Editing a nanobody against an ACT domain-containing protein

A valine on the face of a helix sits at the middle of this site, with leucines beside it, a strand alongside and charged residues around the rim. The target is an ACT domain-containing protein from Maricaulaceae, and the binder is a nanobody (VHH). Every structure and every effect on binding described here comes from computation, with nothing measured.

Target sequence: MHNIRIQLAEREGALVRLLSNIERRGFIIESLDKTAAQDGVTDIAARITPRGERSLDVLTRQLSRLFDVMDVHTPMPAHMASHAMPPGEPSCRQPQ

Starting nanobody: EVQLVESGGGLVQAGGSLRLSCVASGITLSNIVLAWYRQPPGNERDWVATIFRGFLEYADSVKGRFTVSRDNAKNTLYLQMNSLEPEDTATYYCWDGRNDIWGQGTLVTVSS

Structure prediction before any mutation:
């Protein structure tokens, strides 16, 4: 499971072109959040999972070449963050 | 196998309404990007609307007149078209963006 952030130009059909490109390149879109942004730019946060052996780096380069895409960011994968954390760190089970 | 079947097209007078259906099989609507496109006679296909889970988006030309909805129990996508105009005349297609699969299309003709 990977998180990506995309700065998308506000053009008609830009979002459907983005989403279809992600899916056609072999990624399942698990969740999507679209945030109102500055005039002419929309912030897209997506959680994606590859079907089979797909490279996230390849995907991000392909998305960066799309006409509507202004920038793509890929945060550190969650499993690498968990692997790097020492025992006893606070977890999602903390009381509220 | 993924299959998309549109229905509900027909001849309607300007100002009228139609409801299109797209029955999907081989996919779960909540897990895939689906869209409506339309192809006016002699022109390229134009994007109309997108649905992904609870997210909906519309082309500017149809905002306020068209409404997309989904019935997960029937695995069916709907397009409610109100205040139809002659420029809405087109073949309407349901599209699976993950597999690049189109339905056969349903013709909508809006007369003056």
């Amino acid at each position: 499971m990977h998180n990506i952030r995309i700065q998308l130009a506000e053009r008609e059909g830009a979002l459907v072109r983005l989403l279809s490109n992600i899916e056609r390149r072999g990624f399942i879109i698990e969740s999507l959040d679209k945030t109102a942004a500055q005039d002419g730019v929309t912030d897209i946060a997506a959680r994606i999972t590859p079907r089979g052996e797909r490279s996230l780096d390849v995907l991000t380069r392909q998305l960066s070449r799309l006409f509507d895409v202004m920038d793509v960011h890929t945060p550190m994968p969650a499993h690498m963050a968990s692997h790097a954390m020492p025992p006893g760190e606070p977890s999602c089970r903390q009381p509220q | 196998e993924v299959q998309l079947v549109e229905s509900g097209g027909g001849l309607v007078q300007a100002g009228g309404s139609l409801r299109l259906s797209c029955v999907a099989s081989g996919i779960t609507l909540s897990n895939i990007v689906l869209a409506w496109y339309r192809q006016p006679p002699g022109n390229e296909r134009d994007w109309v609307a997108t649905i992904f889970r609870g997210f909906l988006e519309y082309a500017d030309s149809v905002k306020g007149r068209f409404t997309v909805s989904r019935d997960n129990a029937k695995n069916t996508l709907y397009l409610q078209m109100n205040s139809l105009e002659p420029e809405d005349t087109a073949t309407y297609y349901c599209w699976d963006g993950r597999n690049d699969i189109w339905g056969q299309g349903t013709l909508v003709t809006v007369s003056s």

Numbering runs sequentially along each chain rather than following an antibody scheme. At the start, binder W47, T50 and W95 surround that valine, target V16, while CDR2 lies against the target strand from I29 to K34. Each mutant is made from the incumbent, the best design so far, and compared with it.

F52M changes a CDR2 phenylalanine that rests on target I29 and L32. The mutant is inferior by the score and cannot be placed reliably on the target. Methionine is also hydrophobic, but its flexible, unbranched chain may fill this spot less firmly.

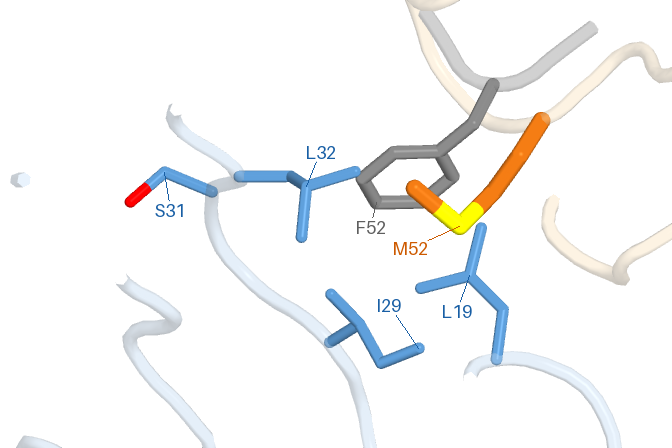
F52M near target L19, I29, S31 and L32, with the old side chain gray, the new one orange and target residues blue. Throughout, dashed lines are the polar contacts of just the one model drawn; the discussion ignores those that don't recur across predictions.

R98A shortens a CDR3 arginine that lies against target E23, hydrogen-bonds to it through the backbone and sits near target R51. By the score this mutant is superior, and it becomes the incumbent. Alanine still touches E23, though the hydrogen bond is gone. Relief of repulsion from R51 probably outweighs that loss.

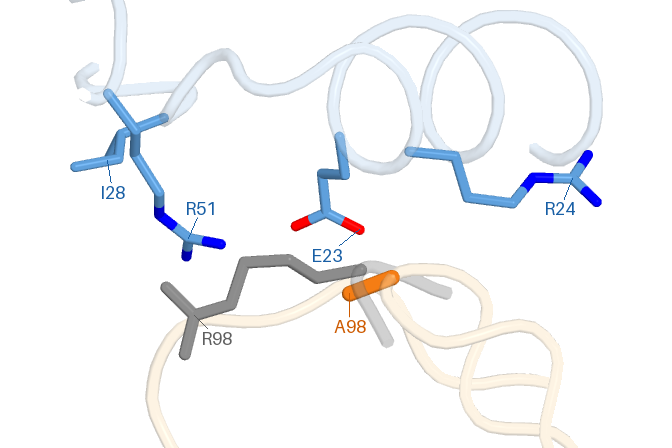
R98A with target E23, R24, I28 and R51.

T50I replaces the CDR2 threonine in contact with target V16. The result is far inferior by the score, with no dependable binding pose. Isoleucine looks a natural partner for valine, but there may be no room for its extra bulk.

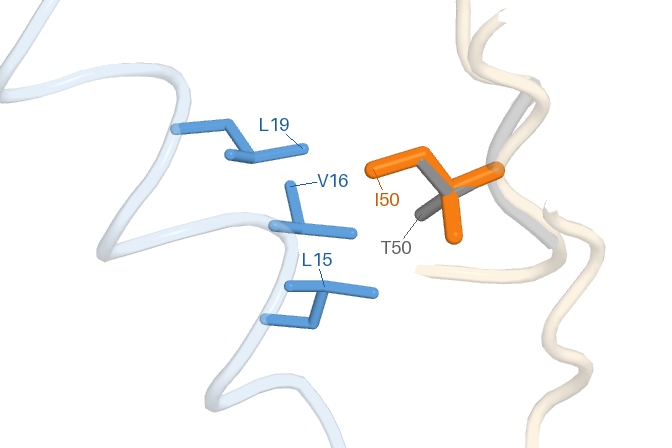
T50I with target L15, V16 and L19.

W95K swaps out the CDR3 tryptophan covering target V16 and S20. The score rates it far inferior. Lysine loses those contacts and puts a positive charge near target R24, while binder D100 stops leaning on R24. Lost hydrophobic cover and new repulsion probably both contribute.

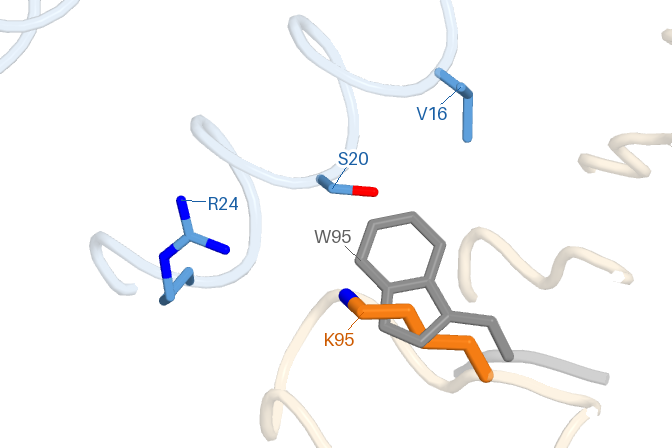
W95K with target V16, S20 and R24.

A59K lengthens a CDR2 alanine that only grazes target E12. The mutant is level with the incumbent by the score and is not kept. Lysine forms a salt bridge with E12, but binder D60 loses its packing there, as does binder R53 on target E30. The new ion pair may merely offset these losses.

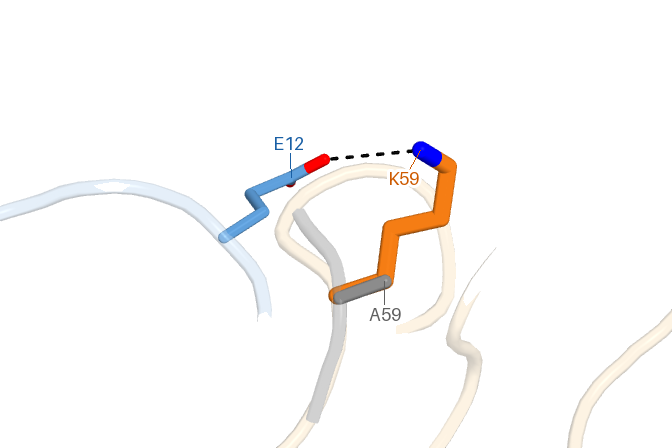
A59K with target E12.

T50Y puts an aromatic ring in place of the threonine on target V16. This mutant is far inferior by the score. Its position on the target is uncertain, and crowding is again a plausible cause.

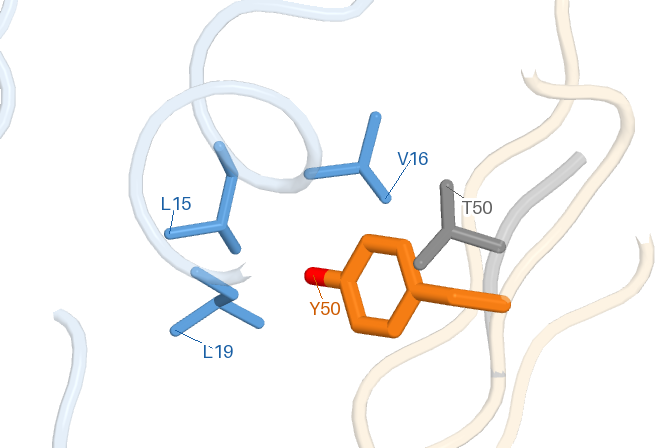
T50Y with target L15, V16 and L19.

E57D and D100N arrive together. Binder E57, in CDR2, touches target L15 and pairs with K34, while binder D100, in CDR3, forms a salt bridge with target R24. The score is essentially unchanged, and the incumbent stays. D57 hardly reaches its partners, and N100 lies against R24 without a charge. Both salt bridges vanish at no evident net cost, perhaps because water competes for such rim charges.

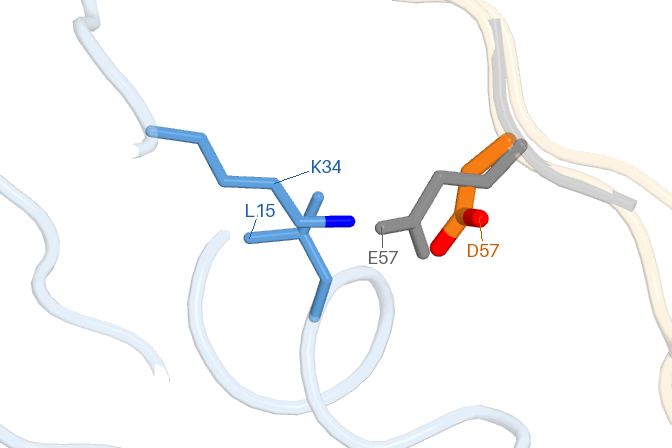
E57D with target L15 and K34.

R53Q alters a CDR2 arginine that, in the incumbent, hydrogen-bonds to the backbone of target I29 and E30 and rests on E30. It proves superior by the score and is carried forward. Glutamine keeps the backbone bonds while giving up the packing. Its amide seems sufficient for the strand edge, though the contacts do not explain the gain.

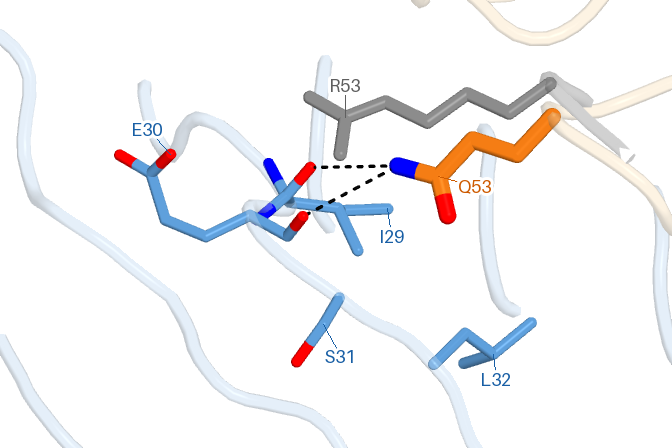
R53Q with target I29, E30, S31 and L32.

I32Y enlarges a CDR1 isoleucine that just brushes target E23. By the score, the mutant is inferior by a wide margin. Tyrosine makes only glancing contact with target E23 and R51, which leaves the drop unexplained. The isoleucine may help shape its own loop.

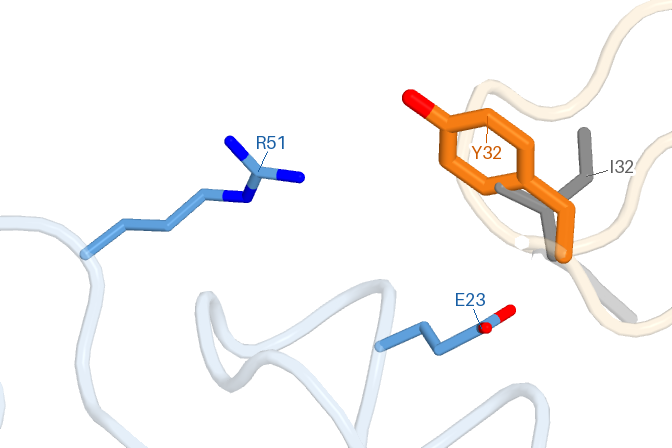
I32Y with target E23 and R51.

F52L edits the phenylalanine that now sits on target L19, I29 and L32. The mutant is superior by the score and takes over as incumbent. Leucine keeps L19 and I29 but releases L32. Elsewhere, binder F55 reaches target L15 and the backbone of binder G97 bonds to target S20, while binder Q53 loses its bond to E30 and binder D60 its packing on E12. A compact, branched side chain may let the surfaces settle together in a way that neither the ring nor methionine allows.

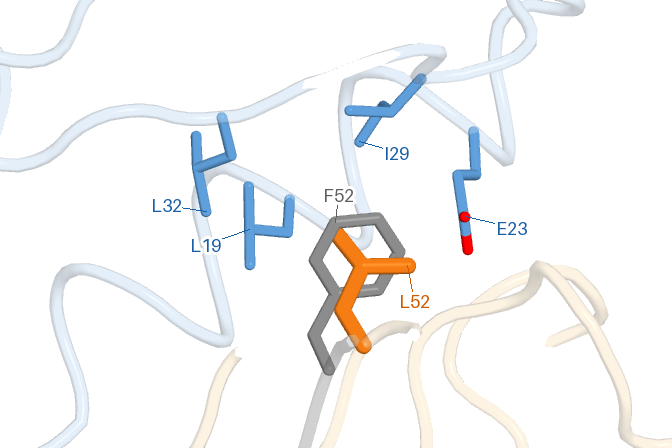
F52L with target L19, E23, I29 and L32.

Q53R and N99D are made as a pair. Binder Q53 by now bonds only to the backbone of target I29, and binder N99, in CDR3, skims target R24. The pair is superior by the score, so both edits are kept. The restored arginine bonds to the backbone of I29 and E30, rests on E30 and adds a salt bridge with it. D99 has no lasting target contact. Arginine may fit better beside L52 than it did beside F52, but neither edit can be credited alone.

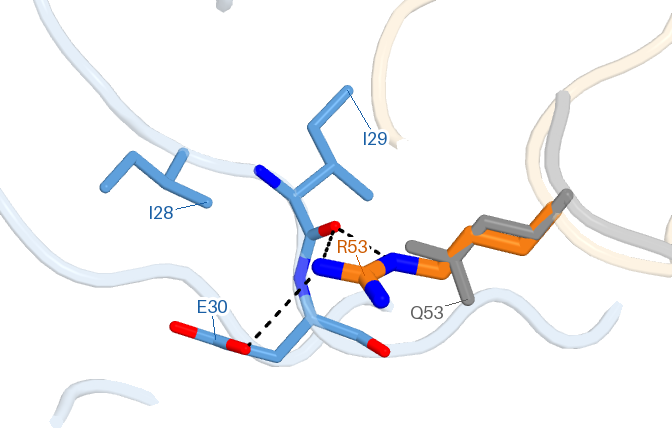
Q53R with target I28, I29 and E30.

T50W and F55V shift bulk within CDR2, where T50 touches target V16 and F55 spans target L15, L32 and K34. The combination is far inferior by the score. Tryptophan reaches target L15, V16, L19 and L32, but valine makes no stable contact and binder E57 comes away from L15. Crowding at position 50, loss of the ring at 55, or both could be responsible.

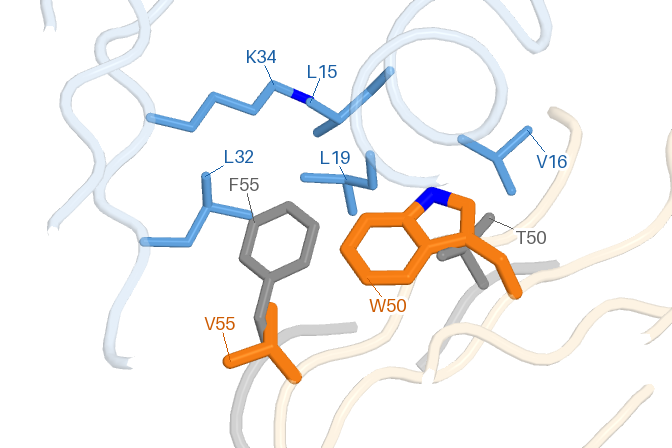
T50W and F55V with target L15, V16, L19, L32 and K34.

A35V adds bulk to a CDR1 alanine at the fringe of contact with target V16. The score finds it far inferior, and no trustworthy pose emerges. Space near V16 again appears tight, although valine could also disturb the nanobody's own packing.

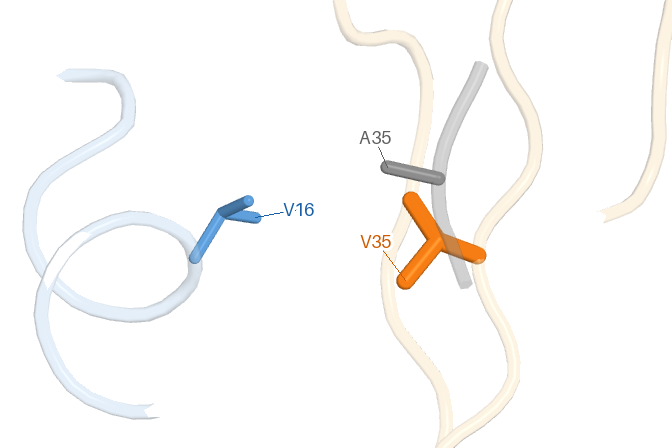
A35V with target V16.

R53I and A59N change the arginine bonded to target I29 and E30 and the alanine that grazes target E12. Together they are far inferior by the score. Isoleucine touches E30 but offers neither hydrogen bonds nor charge. N59 remains marginal, and binder D60 loses its backbone bond to E12. The lost polar contacts are a likely cause, though the edits cannot be separated.

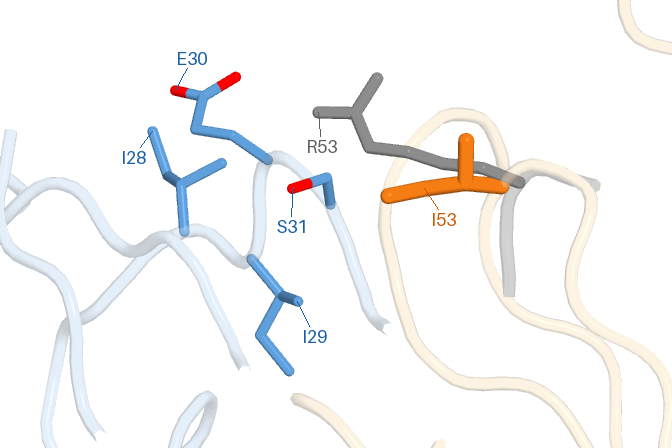
R53I with target I28, I29, E30 and S31.

R53K and G97I replace the same arginine and the CDR3 glycine whose backbone bonds to target S20. This mutant is far inferior by the score, and its placement is unreliable. Lysine keeps the charge but lacks arginine's spread of hydrogen-bond donors, while isoleucine may crowd the helix or distort the loop. Either could account for the result.

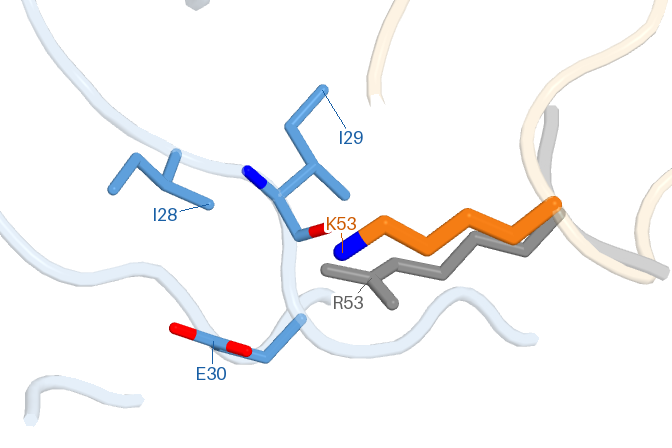
R53K overlaid on the incumbent's pose, with target I28, I29 and E30.

F55L trims the CDR2 ring lying across target L15, L32 and K34. By the score it is inferior. Leucine retains only L32, which suggests that this position, unlike 52, needs the reach of an aromatic side chain.

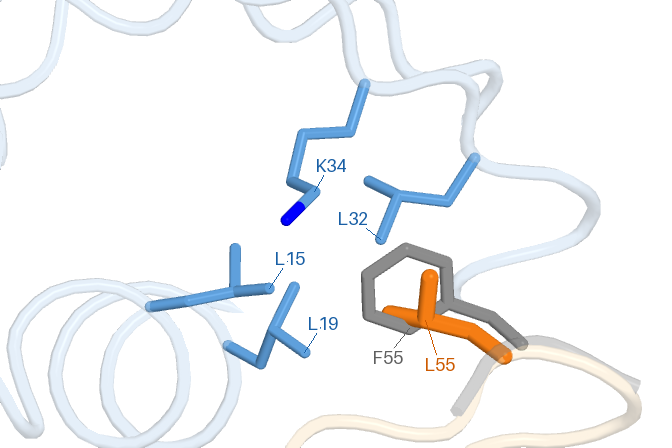
F55L with target L15, L19, L32 and K34.

E57D, on its own, shortens the glutamate that touches target L15 and pairs with K34. It ties with the incumbent by the score and is not adopted. Aspartate loses L15 but this time holds the salt bridge, so the length of this acid appears to matter little.

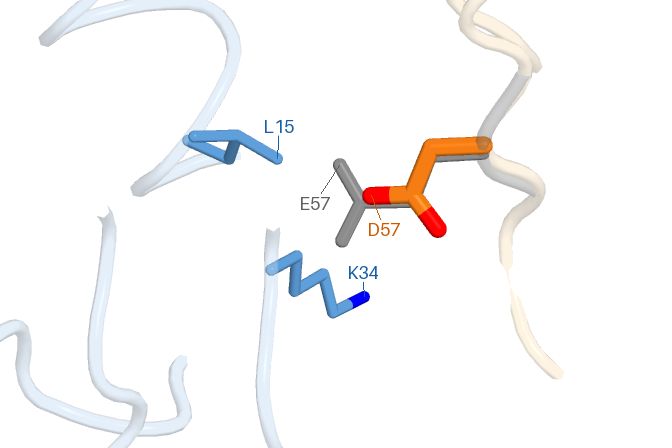
E57D with target L15 and K34.

The best design overall is the incumbent produced by Q53R and N99D. It differs from the start by F52L, R98A and N99D, with position 53 back at arginine. It is far superior to the start by the score, and its interface is predicted with confidence.

Final nanobody: EVQLVESGGGLVQAGGSLRLSCVASGITLSNIVLAWYRQPPGNERDWVATILRGFLEYADSVKGRFTVSRDNAKNTLYLQMNSLEPEDTATYYCWDGADDIWGQGTLVTVSS

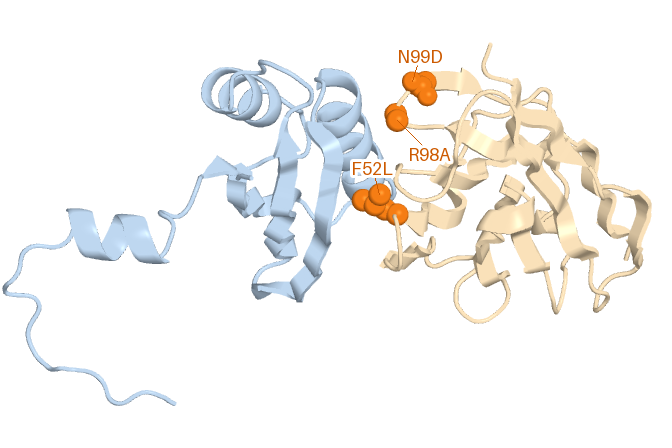
The final complex, with the target pale blue, the binder pale orange and side chains that differ from the start as orange spheres.

The predictions favor a close hydrophobic fit over target L15, V16, L19, I29 and L32. Around V16, that means tryptophan at binder position 95 and small residues at 35 and 50. Binder W47 and V33 also line the helix, though neither is varied. Toward the strand, the preference is for branched leucine at 52 and broad phenylalanine at 55.

The backbone of target I29 and E30 appears to want a hydrogen-bond donor at binder position 53, with arginine and glutamine each serving in a different background. The favored CDR3 has glycine at 97 against target S20 and alanine at 98 against E23. Rim salt bridges to target E12, R24 and K34 seem to add little to predicted binding. The predictions argue against extra bulk beside V16, tyrosine at binder position 32, and positive charge near target R24 or R51.